# Reading an Antibody Interface with Adenylate Kinase

The target is adenylate kinase from Verrucomicrobiota: MNQLRSLNIEHVSLAELIRQEISRGSSLGSTVERTLRQESLLSDETSIALARRWFWSRKPDAGFALTGFPATLLQAKVFDEWLDARDENLTGVIAAADSSESLVEHYRTLGLLLEGEALSAA

The starting antibody Fv, numbered sequentially along each chain: VH: QVQLVQSGAEVKKPGASVKVSCKASGYTFGLPYIHWVRQAPGQGLEWMGRINLSTGKIKYAPRLQDRVTMTRDTSTSTVYMELSSLRSEDTAVYYCARRGGGAGFMEYWGQGTTVTVSS VL: DVVMTQSPLSLPVTLGQPASISCKSSQSLEDEYRERALNWFQQRPGQSPRRLIYEASNRDSGVPDRFSGSGSGTDFTLKISRVEAEDVGVYYCMQYWQYPLTFGQGTRLEIK

Predicted starting complex, target first:
Amino acid sequence: MNQLRSLNIEHVSLAELIRQEISRGSSLGSTVERTLRQESLLSDETSIALARRWFWSRKPDAGFALTGFPATLLQAKVFDEWLDARDENLTGVIAAADSSESLVEHYRTLGLLLEGEALSAA
Amino acid sequence: QVQLVQSGAEVKKPGASVKVSCKASGYTFGLPYIHWVRQAPGQGLEWMGRINLSTGKIKYAPRLQDRVTMTRDTSTSTVYMELSSLRSEDTAVYYCARRGGGAGFMEYWGQGTTVTVSS
Amino acid sequence: DVVMTQSPLSLPVTLGQPASISCKSSQSLEDEYRERALNWFQQRPGQSPRRLIYEASNRDSGVPDRFSGSGSGTDFTLKISRVEAEDVGVYYCMQYWQYPLTFGQGTRLEIK
Repeated sequence: MNQLRSLNIEHVSLAELIRQEISRGSSLGSTVERTLRQESLLSDETSIALARRWFWSRKPDAGFALTGFPATLLQAKVFDEWLDARDENLTGVIAAADSSESLVEHYRTLGLLLEGEALSAA
Repeated sequence: QVQLVQSGAEVKKPGASVKVSCKASGYTFGLPYIHWVRQAPGQGLEWMGRINLSTGKIKYAPRLQDRVTMTRDTSTSTVYMELSSLRSEDTAVYYCARRGGGAGFMEYWGQGTTVTVSS
Repeated sequence: DVVMTQSPLSLPVTLGQPASISCKSSQSLEDEYRERALNWFQQRPGQSPRRLIYEASNRDSGVPDRFSGSGSGTDFTLKISRVEAEDVGVYYCMQYWQYPLTFGQGTRLEIK
């Protein structure tokens, strides 16, 4: 408890970013809401757009635990580029059970994949 | 409390190599990148590249990538910059620098290492 | 590469008078999401560079309030409201929008 309070760690999920964007009333929010109403999957472009606003608004020395993004290899490579541009690196990645093999292997090759955890956190 | 302490001045002949060290001390958790910047006499600043002290990940300036090599030693918290095939134009003060915990880059600078290349 | 152009390159100033240094980038250093990625440095004679300003307008701790930064997009300015003798040196802008990181040419501030 006290250790968590001394660490500035932000807990963020893609689901929360979706809700925030919809409530903001933006064109992106309208697109996401329509896509979900039609029971369609979000595109890489849409998921990246949702994460981009959060990523660049955060303080660079703040830690974070992010869930639901990246969900594809393309999203992961974009995320790598954002982290690299800010001189940052991830501490670790916990793969969700339904993660694609290419996404898991990407983080395994980088030495970031954490084994034995059931819940995704980063 | 953050300090970057560099190795001493060097005098080299053209064609030789030089290796400059930069020892980082103080709290560096989560921000492991060290940058190298040089300055020829009477000239401006030129970014040479950066290295991640924890992982060894590197970016080099394109103009120098064929001659510069950066390495690190995690046990001593030290990074190294080696410049090969030295020319007189490489005479400069070589600095290491890093960001702090806030926004922005290159908050902390080493004292500089003078490298003189003369025939 | 992002080209950084400073003007003037030489700036003689009378003590107590204001000074203004311009820095222009070849492309925007901000967008809808990213803050202005620009530092200002001071290098006193014989010393390492010292960061004065980050994100174009934020003063570092210990930097006198006579120093201020402003600007957006591609046009940035460092101002000194009243120049003091200790302000003699060379001033550099630097962009950290993208690699490679690049500096302006420097502006030499001198007391006339």

Every judgment of binding here comes from scoring the interface of a predicted structure, so structures and outcomes alike are computed rather than measured.

## CDR-H3 and CDR-L1

What happens when heavy-chain R99L puts a leucine in CDR-H3? Predicted affinity decreases sharply. The arginine rests against target P60 and hydrogen-bonds to the backbone of target R86, which a leucine side chain cannot do. That loss may matter, but the variant cannot be placed reliably, so its contacts are unknown. The starting design remains the current lead.

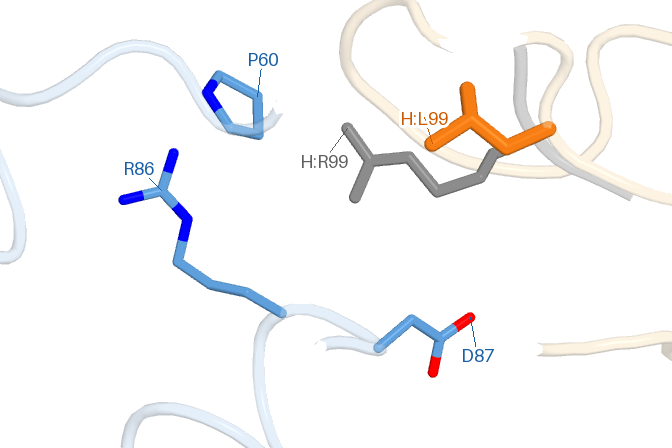
Heavy-chain R99L is overlaid on the earlier pose, with the old side chain gray, the new one orange and target P60, R86 and D87 blue. Dashes in these pictures mark polar contacts in a single prediction; some don't hold up in repeat predictions, and the text doesn't count them.

How about heavy-chain R99K, together with F105I in the same loop? Predicted affinity hardly moves. Lysine trades the arginine's contacts for one with target D87, while isoleucine keeps D87 but loses target R86. Elsewhere, polar bonds are both lost and gained. A long, positive side chain may be what position 99 needs, though lysine is not tested alone. Neither mutation is kept.

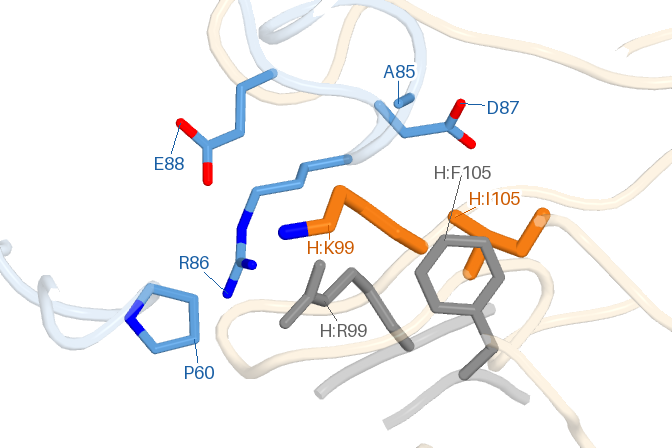
Heavy-chain R99K and F105I appear with target P60 and A85 through E88.

What does light-chain E32T do in CDR-L1? It decreases predicted affinity and is dropped. The glutamate only grazes target R53, and the variant has no dependable pose. Losing a negative charge near that arginine could contribute, but so faint a contact does not settle the cause.

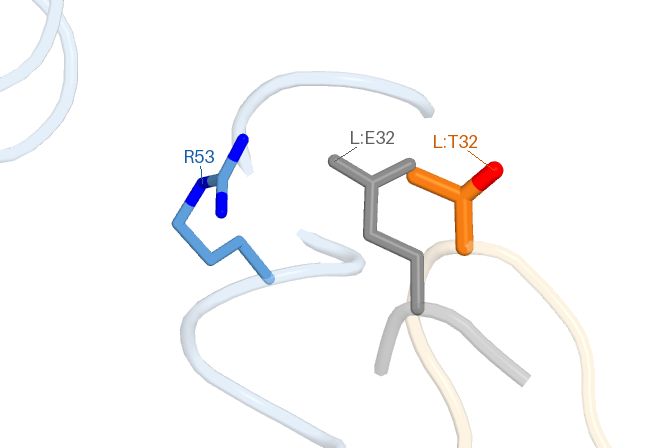
Light-chain E32T is shown beside target R53.

## CDR-H1 and the light-chain loops

Suppose heavy-chain P32M replaces a proline in CDR-H1: what follows? Predicted affinity increases, and this variant becomes the current lead. Proline scarcely reaches target N89, whereas methionine hydrogen-bonds to it through its backbone. Removing the proline ring frees the main chain and restores an amide hydrogen, so the benefit may owe more to the backbone than to the side chain.

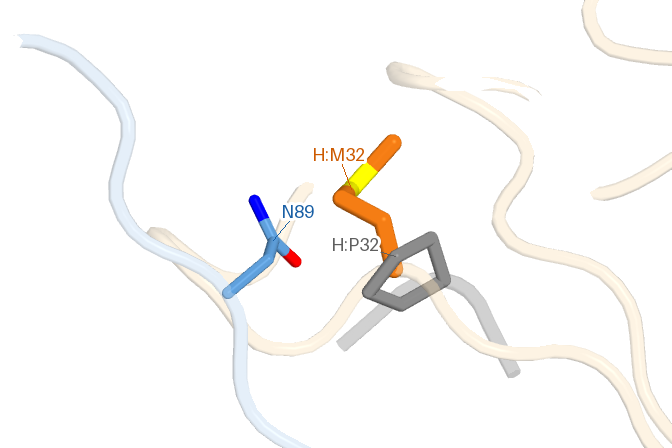
Heavy-chain P32M is drawn with target N89.

And a methionine two places earlier, heavy-chain G30M? Here predicted affinity decreases, so glycine stays. Its backbone hydrogen-bonds to the backbone of target N89. Methionine gives up that bond and leans on target T91, which heavy-chain F29 stops touching. The new contact seems a poor exchange for a bond that glycine's flexibility may permit.

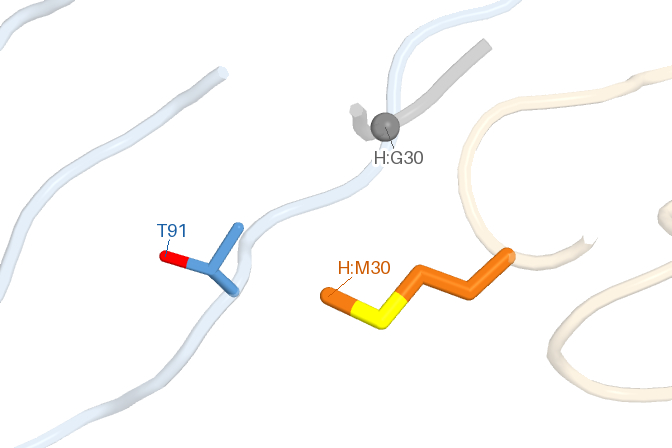
Heavy-chain G30M appears near target T91, with the old binder overlaid on the new pose.

What comes of pairing heavy-chain F29P in CDR-H1 with light-chain Y99N in CDR-L3? The pair increases predicted affinity, and both mutations join the current lead. Heavy-chain position 29 exchanges contacts with target L7 and T91 for a backbone hydrogen bond to target N89, while light-chain position 99 loses its hydrogen bond to target D87. Heavy-chain Y33 gains a hydrogen bond to target D84, and heavy-chain N52 settles against N89. Proline may hold the loop in a useful shape, but this round cannot credit either mutation alone.

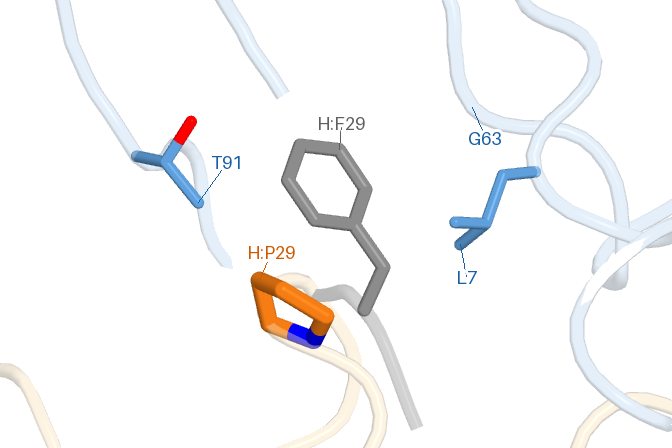
Heavy-chain F29P is shown with target L7, G63 and T91.

How does the design respond to heavy-chain L31N in CDR-H1 plus light-chain Y33F in CDR-L1? Its predicted affinity decreases, and both are set aside. Phenylalanine lies against target R52, R53 and W56 just as tyrosine does. Asparagine loses leucine's contact with target E88 and only brushes target D87 and N89, while heavy-chain Y33 and N52 lose their packing against E88 and N89, respectively. The contact changes cluster on the heavy chain, yet the missing light-chain hydroxyl cannot be ruled out.

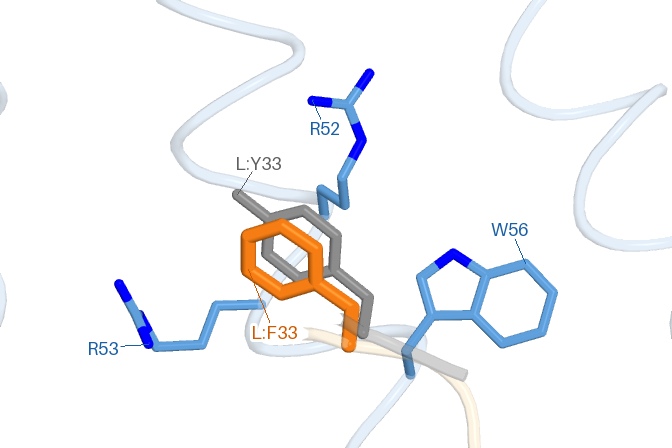
Light-chain Y33F is drawn with target R52, R53 and W56.

## CDR-H2

What if heavy-chain N52L swaps an amide for a hydrocarbon of similar size? Predicted affinity decreases, and asparagine is retained. Leucine still touches target N89 but cannot hydrogen-bond to it. The pose shifts, heavy-chain P29 and G30 lose their backbone bonds to N89, and heavy-chain L31 loses its packing against target E88. The amide appears to support a network spanning both loops.

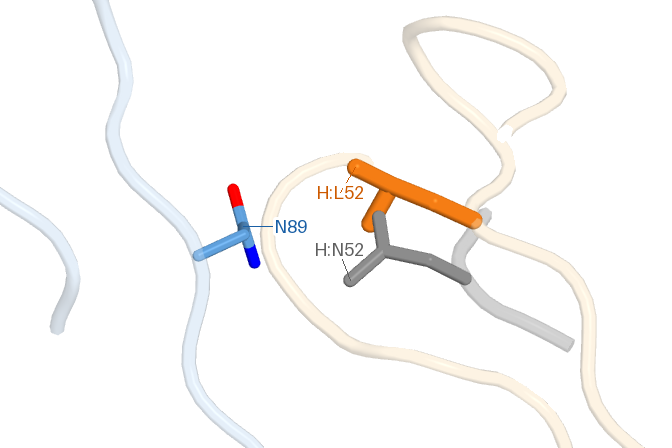
Heavy-chain N52L appears beside target N89.

Where do heavy-chain R50M in CDR-H2 and G102M in CDR-H3 take us? To a large decrease in predicted affinity, so neither is carried forward. R50 forms salt bridges with target D84 and D87 and hydrogen-bonds to the D84 backbone, whereas G102 merely skims target P60 and D61. Removing a positive charge from an acidic patch is a plausible cause. However, added bulk in CDR-H3 could also hurt, and there is no trustworthy pose to inspect.

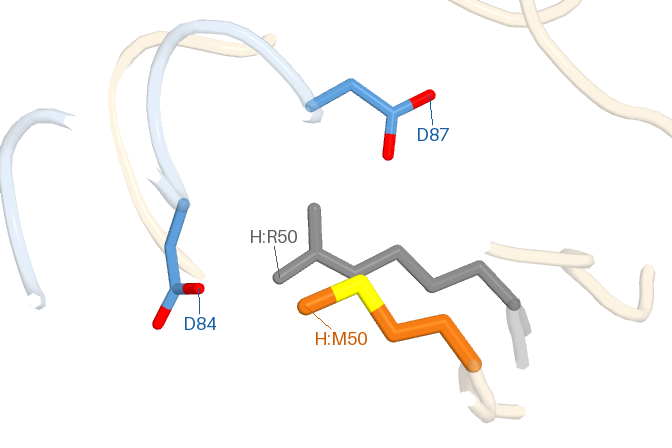
Heavy-chain R50M is shown with target D84 and D87.

Does heavy-chain T55I change anything? Yes, predicted affinity increases, making this the current lead. Threonine contacts target N89, and isoleucine keeps that contact while also reaching target L112. Heavy-chain K57 now meets target L110 as well. A larger nonpolar side chain probably suits this leucine-lined edge, enough to outweigh any repulsion as heavy-chain R99 comes close to target R86.

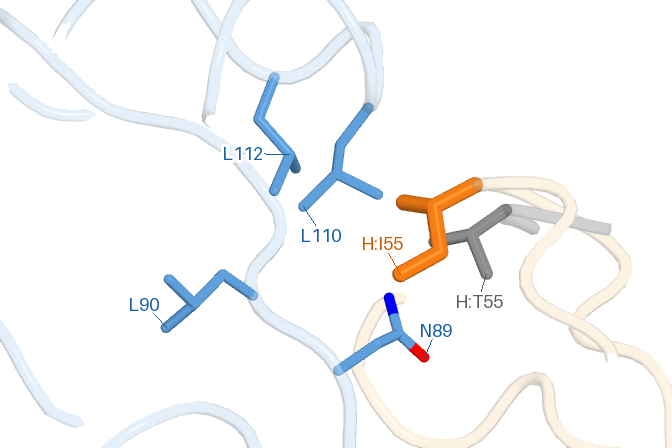
Heavy-chain T55I is drawn among target N89, L90, L110 and L112.

How does an aromatic ring fare, with heavy-chain N52Y? Predicted affinity decreases steeply, and the mutation is discarded. Tyrosine touches target N89 without making asparagine's hydrogen bond. Heavy-chain G30 and M32 also lose their backbone bonds to N89, and heavy-chain I55 loses its contact there. Taken with N52L, this suggests that the site needs a side chain both compact and polar.

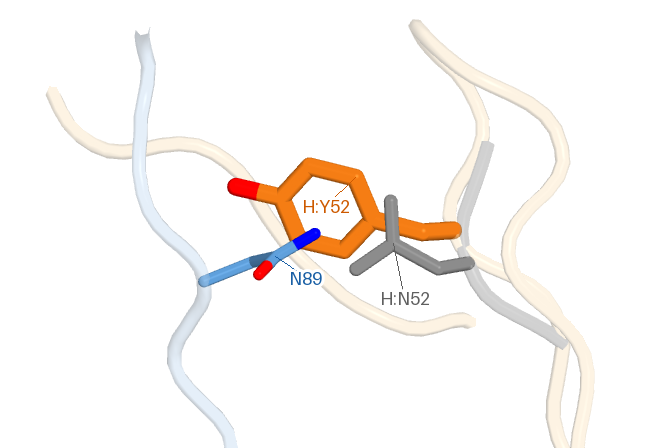
Heavy-chain N52Y is shown next to target N89.

## Side chains of CDR-H1 and CDR-H3

What should we expect from heavy-chain Y33L in CDR-H1? Predicted affinity decreases greatly, so tyrosine remains. Its ring lies against target D87 and E88, and it hydrogen-bonds to target D84. Leucine keeps only the D87 contact. The pose shifts, and heavy-chain N52 and I55 lose their packing against target N89. New salt bridges, from heavy-chain K57 to target E81 and heavy-chain R99 to target D61, apparently cannot compensate.

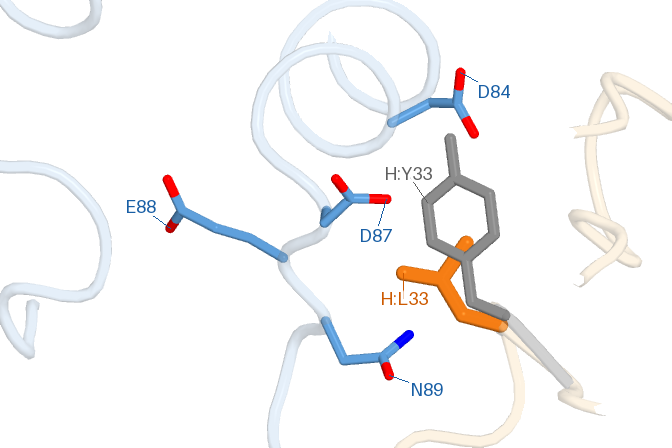
Heavy-chain Y33L appears with target D84, D87, E88 and N89, the old binder overlaid on the new pose.

And heavy-chain L31T, in the same loop? Predicted affinity is essentially unchanged, and leucine stays. In this background, either side chain sits at the fringe of target D87, E88 and N89, which may explain why a smaller, more polar residue makes so little difference.

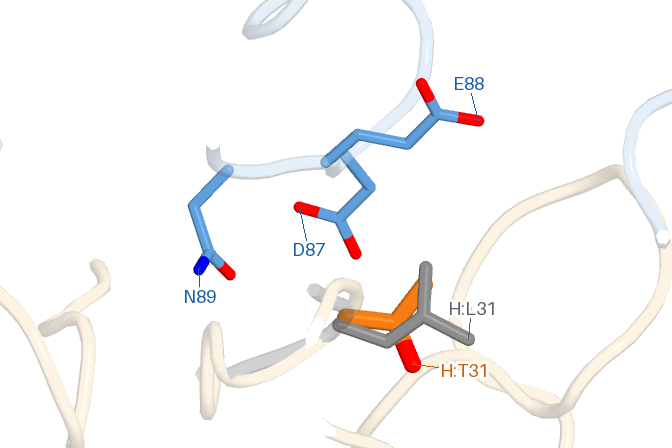
Heavy-chain L31T is drawn near target D87, E88 and N89.

What does heavy-chain F105I do on its own in CDR-H3? It leaves predicted affinity about level and is not adopted. Phenylalanine covers target A85, R86 and D87, while isoleucine reaches only D87. Heavy-chain R50 loses its salt bridge to target D84, but light-chain E35 gains one to target R86, and heavy-chain R99 no longer sits close to that like charge. These changes may roughly cancel.

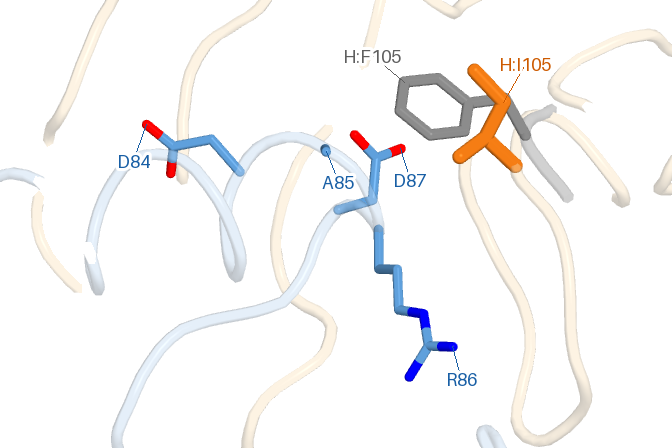
Heavy-chain F105I is shown with target D84, A85, R86 and D87.

## The whole interface

The best design carries heavy-chain F29P, P32M and T55I with light-chain Y99N, and its predicted affinity is far above that of the start.

Its sequence: VH: QVQLVQSGAEVKKPGASVKVSCKASGYTPGLMYIHWVRQAPGQGLEWMGRINLSIGKIKYAPRLQDRVTMTRDTSTSTVYMELSSLRSEDTAVYYCARRGGGAGFMEYWGQGTTVTVSS VL: DVVMTQSPLSLPVTLGQPASISCKSSQSLEDEYRERALNWFQQRPGQSPRRLIYEASNRDSGVPDRFSGSGSGTDFTLKISRVEAEDVGVYYCMQYWQNPLTFGQGTRLEIK

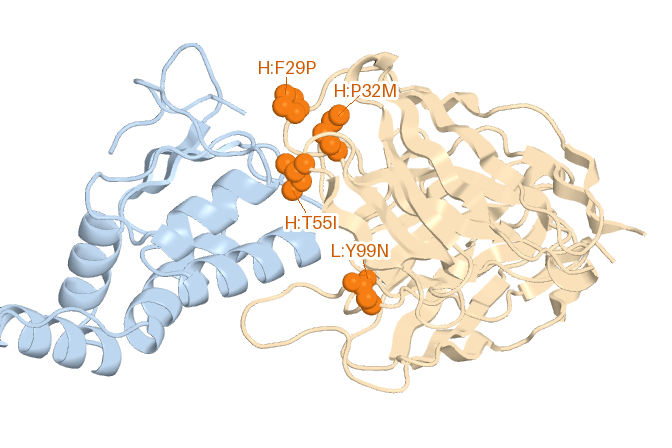
The final complex shows the target in pale blue, the binder in pale orange and the side chains that differ from the start as orange spheres.

So what does this target want? The predictions favor hydrogen bonds around target N89, supplied by the heavy-chain backbone at G30 and M32 and by the small, polar heavy-chain N52 and S54. Beside them, they favor a nonpolar heavy-chain I55 reaching target L112.

At the acidic target residues D84, D87 and E88, the favored design uses positive heavy-chain R50, K57 and R99, along with the hydrogen-bonding rings of heavy-chain Y33 and H35. Light-chain Y33 adds an aromatic face against the target helix bearing R52, R53 and W56. Heavy-chain positions 31 and 105 look more forgiving, accepting threonine and isoleucine, respectively.

On the heavy chain, the predictions argue against methionine at 30, proline at 32, leucine at 33 or 99, and leucine or tyrosine at 52. They also favor keeping light-chain E32 and, less certainly because it is never changed alone, heavy-chain R50.